The target is a DsbA family protein from Streptomyces, possibly a single domain of it.

Target sequence: MSDSPTAGPVVLDVWCELECVDCHTALADLRALRARYGDRLDIRLRHFPLEKHRHAFAAAQAAEEALEQGQGWPYAEAVLARHTELAARGEPLLVEVARELRLDDEEFDTALIDGRHTLIVDADQAEGKAIGVTGTPTYVIDGERLDGGKSQEGLRERIEEIADRLLAGG

The starting design is a 75-residue helical minibinder: MRKKLRYMLFQKANKKLKKVVAVGDDEEKARKLADEMLAALYEEYLKYFSEEEAREMIEIQRKQVEVILKRRFRR

A model of the two together, with the target as the first chain:
Amino acid sequence: MSDSPTAGPVVLDVWCELECVDCHTALADLRALRARYGDRLDIRLRHFPLEKHRHAFAAAQAAEEALEQGQGWPYAEAVLARHTELAARGEPLLVEVARELRLDDEEFDTALIDGRHTLIVDADQAEGKAIGVTGTPTYVIDGERLDGGKSQEGLRERIEEIADRLLAGG
Amino acid sequence: MRKKLRYMLFQKANKKLKKVVAVGDDEEKARKLADEMLAALYEEYLKYFSEEEAREMIEIQRKQVEVILKRRFRR
Repeated sequence: MSDSPTAGPVVLDVWCELECVDCHTALADLRALRARYGDRLDIRLRHFPLEKHRHAFAAAQAAEEALEQGQGWPYAEAVLARHTELAARGEPLLVEVARELRLDDEEFDTALIDGRHTLIVDADQAEGKAIGVTGTPTYVIDGERLDGGKSQEGLRERIEEIADRLLAGG
Repeated sequence: MRKKLRYMLFQKANKKLKKVVAVGDDEEKARKLADEMLAALYEEYLKYFSEEEAREMIEIQRKQVEVILKRRFRR
């Protein structure tokens, strides 16, 4: 029956890039959602490096390596907290955050050089474009796209409404 | 450095892999085409690297394909 609750968590995709001030602003809402739903809401970082942000692509690759090492969102949040410093310093900041989080130094540094995550970042960006993402952050939950690039107002409440409905089975 | 040569070869391969992992709504077809392409890429990498390093490179790319397909098909 199509009305039955689905197994597993509700998925919230967040199309984001780490030089973006609006993605930084969104962190308060993401923390609130994480606190409210715990493991029942799977908040996923989807990469959408904006061309105007010189270091966003490298930061996306760094975040993928951090995710592989089990610290994806901690890394992304730490970089976003310093997004103006990222804009000014580039790769040195990305490395500094990795050291602060105690990521594996050799694997992290190699990942910034050898291109092992470029296909993932490009694929996320291509999918974002295909579903109509034009800026960051953009949220997708239950097929509904919510644009947070200019205003976060009301978006967390809408996400909560959808998540509550899905978790209740309707 | 060998890491930078690896990067260049990955970028060349990624142009082809992007098309394969973007194949419509058919996850099984995308996986089959990706496997076929990775096998062909292995032979290409053997022109530049030992068998051990070529296998390592293919495993990196196989992991990338798996992540992409899981995200696309939400499985």

The site is a mostly helical stretch of the target, from T110 to E127, beside a strand carrying R44 and R46. Hydrophobic L119, I120 and A123 lie among acidic D114, D122, D124 and E127, and a short loop contributes G115 and R116. The binder meets this surface with its first and third helices. All structures and binding effects here are computed, not measured, and may be mistaken. Each candidate is built on, and compared with, the current lead, initially the starting design.

## Candidate 1

K4R/Q64L is predicted to weaken binding sharply. Binder K4 has no steady target contact, whereas Q64, on the third helix, hydrogen-bonds to the target backbone and lies against L119 and I120. With the mutations, the complex cannot be placed reliably, so there are no new contacts to read. Leucine may be a poor fit beside that polar backbone, but the arginine's share is unknown. Neither mutation is kept.

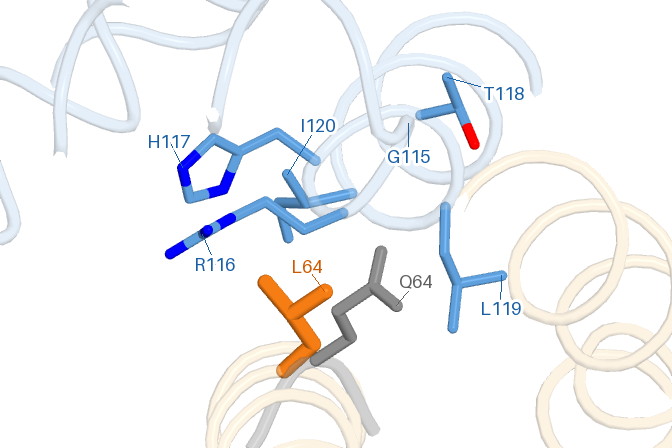
Q64L beside target R116, L119 and I120, with the old side chain gray, the new one orange and the target's residues blue. Dashes in these pictures mark polar contacts in a single prediction; the discussion ignores those that don't recur across predictions.

## Candidate 2

For Y7H/K70E, the prediction is stronger binding. Binder Y7, on the first helix, rests against target D114 and G115. Histidine stays against D114 and adds a hydrogen bond to the I113 backbone, which suggests that a smaller, polar ring suits this spot. On the third helix, K70 has no steady partner, while E70 grazes the oppositely charged target R44.

Elsewhere, binder Q11 settles against target T118, Q64 hydrogen-bonds to H117, and R71 gains a backbone hydrogen bond with R44. The credit cannot be divided between the mutations, and both enter the current lead.

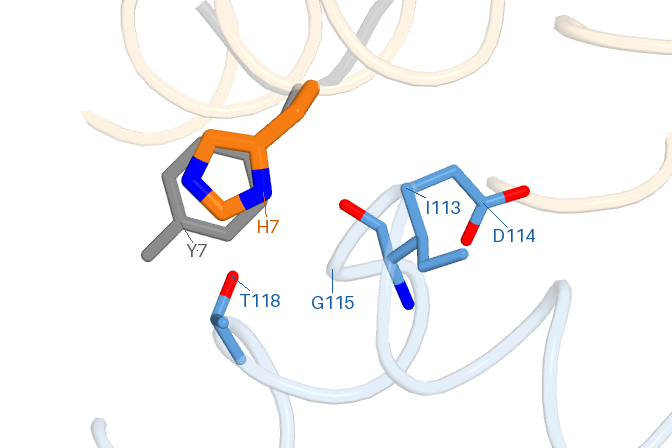
Y7H with target I113, D114, G115 and T118.

## Candidate 3

R6K/R72K is predicted to weaken binding greatly. Binder R6 lies against target D114 and forms a salt bridge with it, while lysine makes no steady contact. Nearby, binder K3, F10 and Q11 lose their packing on I113, R116 and T118, although V21 reaches target A123. At binder position 72, either residue only brushes target E127.

Position 6 is thus the likelier cause: arginine's longer reach and flat guanidinium may hold the aspartate in a way that charge alone cannot. The current lead stands.

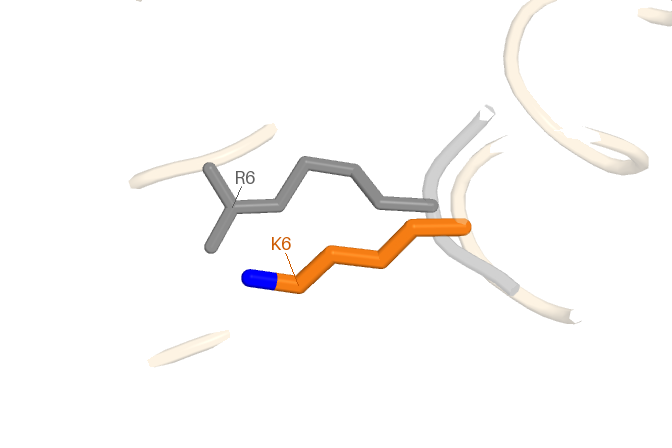
R6K, with the old binder laid onto the new pose and no target residue near enough to be drawn.

## Candidate 4

A large loss of predicted binding follows L17A/K63G. At binder position 17, alanine still touches target L119, but offers much less hydrophobic surface than leucine. Binder K63 only skims target E68, and glycine makes no steady contact. Binder Q64 trades its hydrogen bond with H117 for one to the R116 backbone, and Q11 comes off T118.

Thinner cover over L119 could be responsible, as could a glycine loosening the third helix. Both mutations are dropped.

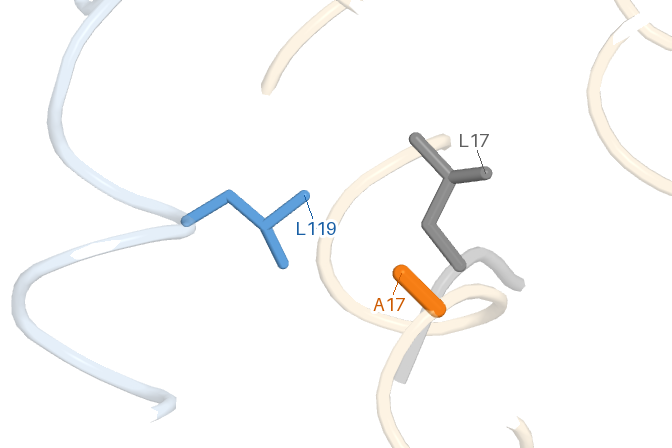
L17A next to target L119.

## Candidate 5

R6G/F10M is also predicted to bind far more weakly. Glycine gives up the binder's R6 salt bridge with target D114, and methionine fails to keep the contacts F10 makes with D114 and R116. Binder K3, Q11 and Q64 lose contacts too, despite new packing on target L119 and A123.

The first helix seems to lose its hold on the target loop, perhaps because neither glycine nor a flexible methionine supplies a broad, flat surface. The two effects cannot be separated, and the current lead is unchanged.

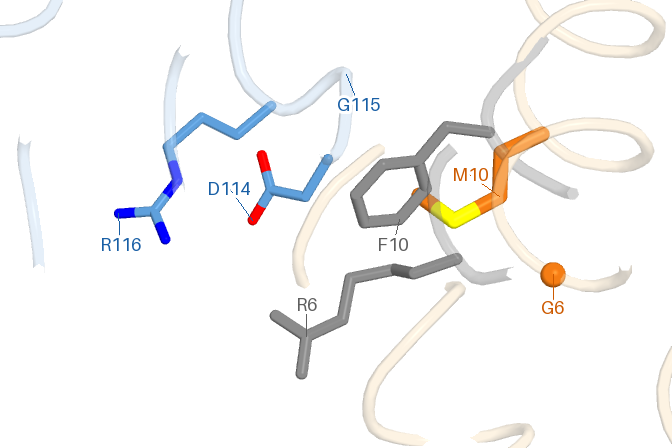
R6G and F10M beside target D114, G115 and R116.

## Candidate 6

Q64S, on its own, is predicted to strengthen binding. Binder Q64 hydrogen-bonds to target H117 and lies against I120. Serine retains only the I120 contact, and binder Q11 leaves T118, so the contacts do not explain the gain. Possibly a small side chain lets the third helix sit more comfortably against the target. S64 joins the current lead.

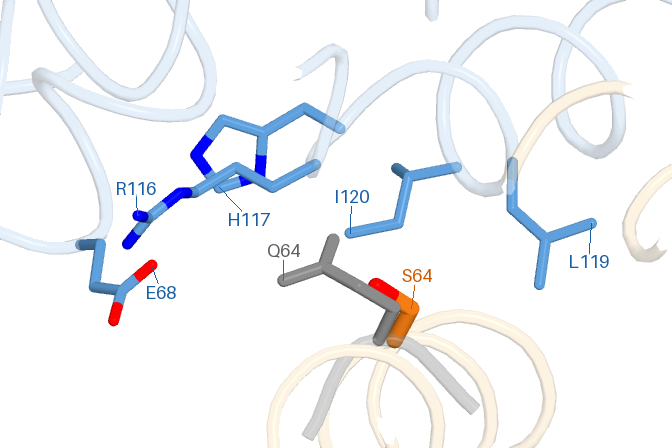
Q64S among target R116, H117, L119 and I120.

## Candidate 7

S64T/E70M leaves predicted binding about where it is. Threonine, with its extra methyl, touches target L119 as well as I120, but binder N14 loses its hydrogen bond to T118. Binder M70 grazes target R44 just as glutamate does. Unless opposing effects cancel, position 64 accepts either small hydroxyl residue and position 70 need not be acidic. The current lead keeps S64 and E70.

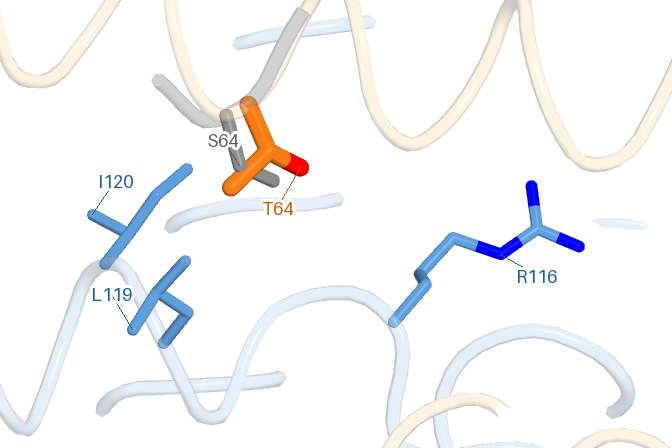
S64T with target R116, L119 and I120.

## Candidate 8

With K18L/K63N, binding is predicted to strengthen. In the current lead, binder K18 lies against target D122, without the salt bridge it has in the starting design. Leucine keeps that contact and extends to L119 and A123. Binder N63 gives up the lysine's salt bridge to target E68 and has no steady partner. Binder F10 also gains packing on G115, and S64 on L119.

Fuller cover of the hydrophobic patch is the plausible explanation, though neither mutation is tested alone. Both are carried forward.

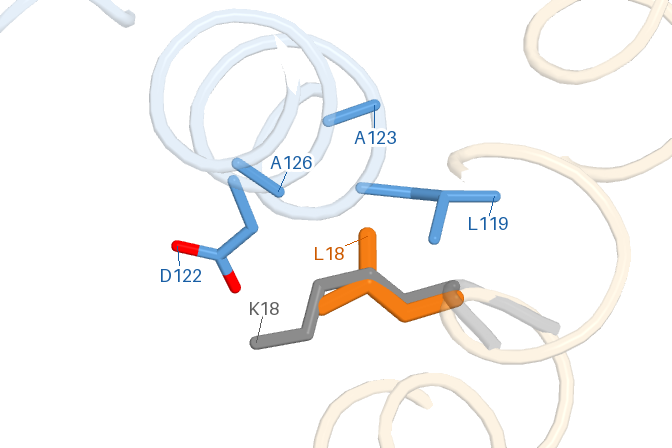
L18 replacing K18 in the K18L mutation, beside target L119, D122, A123 and A126.

## Candidate 9

R74H/R75K makes little difference to predicted binding. At the binder's tail, H74 keeps the backbone hydrogen bond with target R44, but loses both the arginine's salt bridge to D42 and its like-charge approach to R44. Binder R75 just grazes target V11, whereas K75 pairs with E127 and comes near the positive R46. Each mutation mixes attraction with repulsion, so the effects may balance. Neither is adopted.

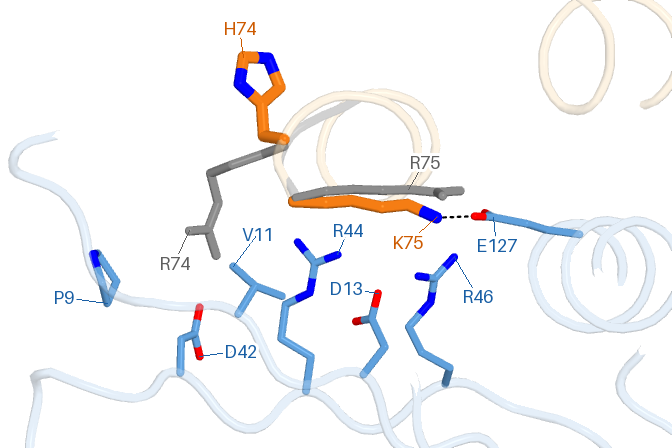
R74H and R75K near target V11, D42, R44, R46 and E127.

## Candidate 10

Predicted binding is essentially unchanged by K32R/V67T. Binder position 32, on the second helix, has no steady target contact with either residue. Threonine at binder position 67 has much the same shape as valine and likewise rests on target I120, so the hydroxyl appears tolerable. The current lead stays.

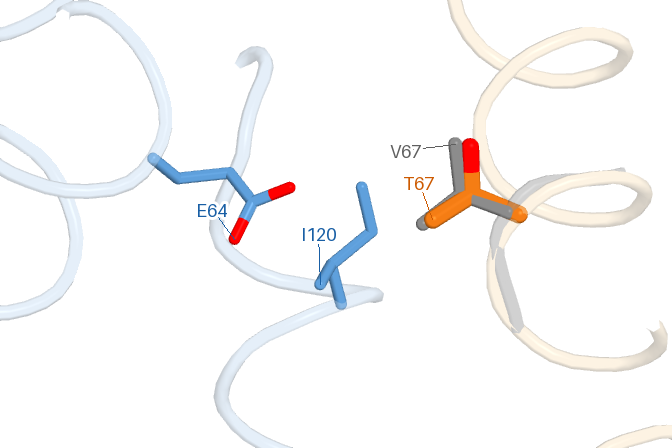
V67T with target E64 and I120.

## Candidate 11

I60K/V67T is predicted to weaken binding. Binder I60, on the third helix, lies against target R116. Lysine still does, but brings a positive charge up to the arginine. On the first helix, binder R6 loses its packing on D114, and H7 its backbone hydrogen bond with that residue.

T67 keeps its I120 contact and appears harmless in candidate 10, so repulsion at position 60 is the likely cause. The candidate is set aside.

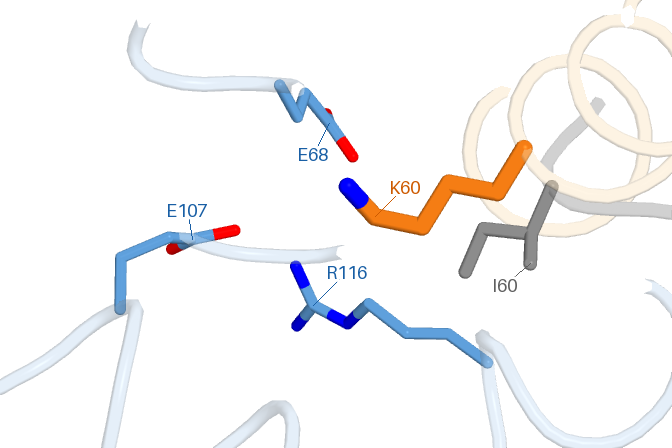
I60K beside target E68, E107 and R116.

## Candidate 12

I68L/E70D brings a steep drop in predicted binding. Binder L68 touches the same target residues as isoleucine: L119, I120 and A123. The shorter D70 no longer reaches target R44. Binder R71 loses its backbone hydrogen bond with R44 and its packing on R46, A22 leaves A123, and R75 nears the like-charged R44. New hydrogen bonds from binder H7 and N14 do not appear to compensate.

Leucine's different branching may shift the third helix, or aspartate, a poor helix former, may unsettle it. Neither explanation is isolated, and both mutations are discarded.

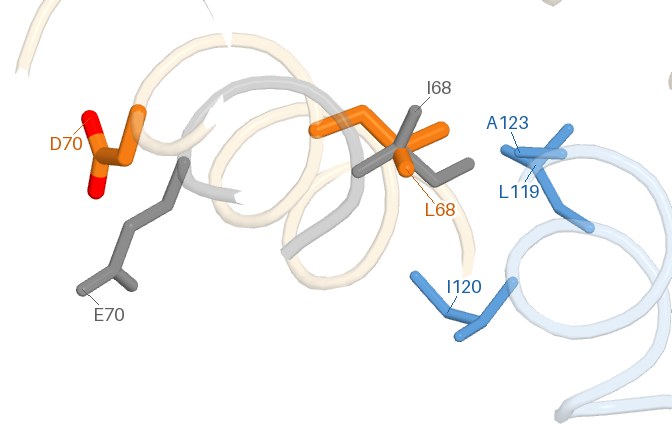
I68L and E70D, shown with target L119, I120 and A123.

## Candidate 13

L17M has no appreciable effect on predicted binding. Binder M17 lies against target L119, as leucine does. Together with the alanine in candidate 4, this is consistent with a preference for a sizeable hydrophobic side chain of no strict shape. L17 is retained.

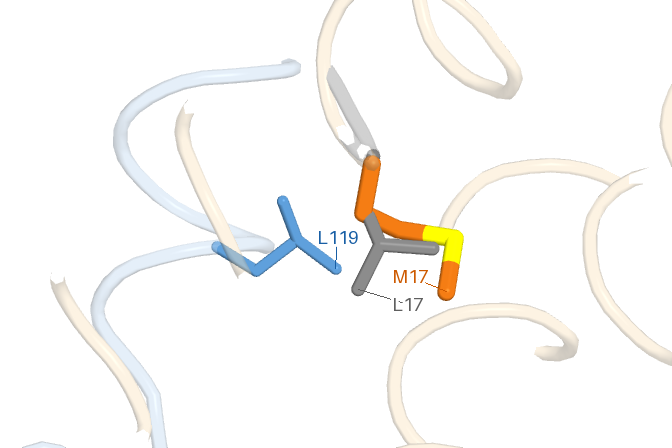
L17M against target L119.

## Candidate 14

V67T alone is predicted to bind about as well as the current lead. Binder T67 maintains the contact with target I120, although S64 slips off L119. This supports blaming I60K for the predicted loss in candidate 11. V67 stays.

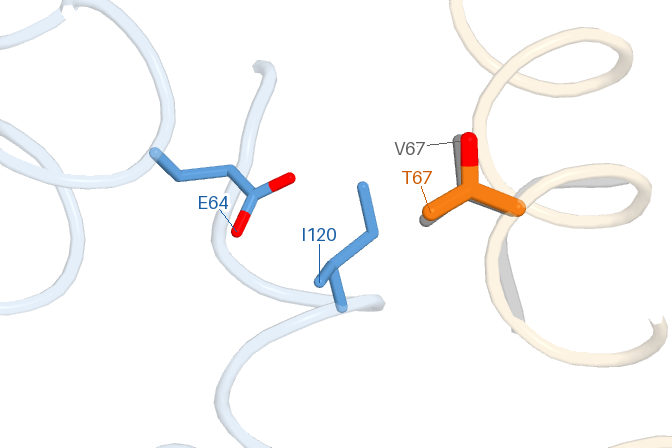
V67T near target E64 and I120.

## Candidate 15

With N14R/R75Y, predicted binding holds roughly level. Binder N14 hydrogen-bonds to target T118 and lies against L119. Arginine preserves both, packs along T118 and D122, and forms a salt bridge with D122. Binder Y75 only brushes target P9, V11 and R44.

Meanwhile, binder H7 loses its backbone hydrogen bond with D114, and H7 and F10 both leave G115, with F10 moving onto D114. What is gained at D122 may be paid for at the loop. The current lead remains.

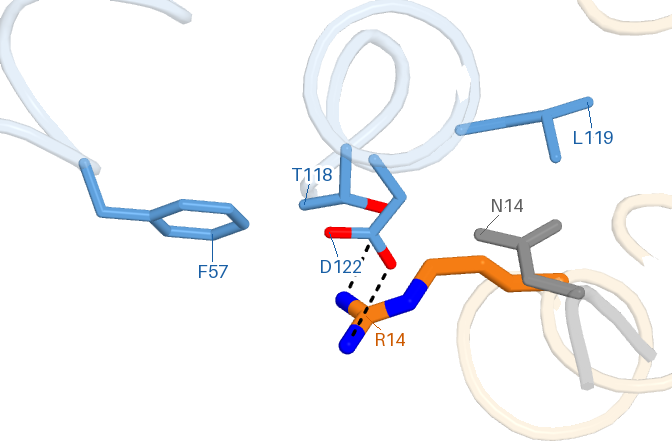
N14R with target T118, L119 and D122.

## Candidate 16

F10Q/I60R is predicted to reduce binding. Binder F10 covers target G115 and R116, while glutamine makes no steady contact. Binder R60 finds a salt bridge with target E68 but, like the earlier lysine, sets a positive charge against R116. Binder K3 leaves T110, and R6 loses its packing and salt bridge with D114.

Losing the ring and adding the charge could each disturb the loop contacts. Neither mutation is kept.

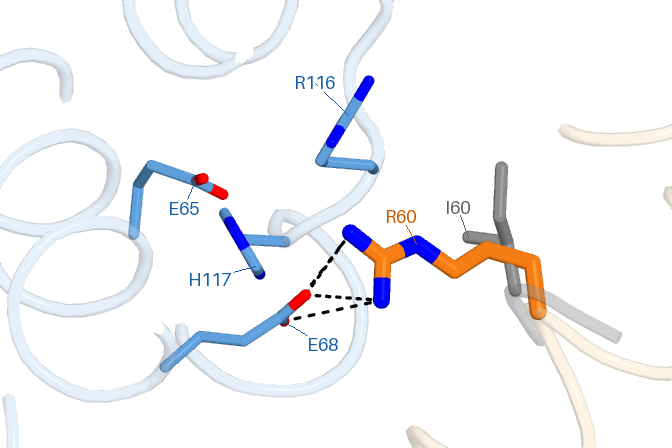
I60R among target E65, E68, R116 and H117.

## The final design

The best design is candidate 8, carrying Y7H/K18L/K63N/Q64S/K70E. It is predicted to bind far more strongly than the starting design, with a confidently modelled interface.

Final sequence: MRKKLRHMLFQKANKKLLKVVAVGDDEEKARKLADEMLAALYEEYLKYFSEEEAREMIEIQRNSVEVILERRFRR

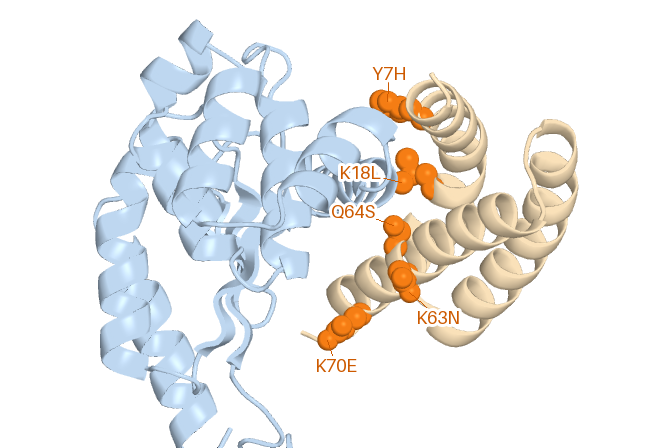
The whole final complex, with the target pale blue, the binder pale orange and side chains that differ from the start as orange spheres.

## What this target wants

The predictions favor hydrophobic cover over target L119, I120 and A123, supplied by leucine or methionine at binder position 17, leucine at 18, valine or the similarly shaped threonine at 67, and isoleucine at 68. Binder position 64 does best with a small hydroxyl residue, and in the final model serine hydrogen-bonds to the R116 backbone.

Around target I113 to R116, they favor binder R6 for its salt bridge, H7 for backbone hydrogen bonds, aromatic F10 and uncharged I60. Binder position 14 hydrogen-bonds to T118 as either asparagine or arginine. Binder R71 pairs with target E64 and D124, though it is never varied, while the last two residues appear permissive.

The predictions argue against replacing R6 or F10, placing a positive charge at binder position 60, or putting glycine in the contacting helices. A17, L64, L68 and D70 in the binder also deserve caution. All of these warnings come from paired mutations, with the case against lysine at 60 the best isolated. Extra salt bridges alone bring no clear predicted gain.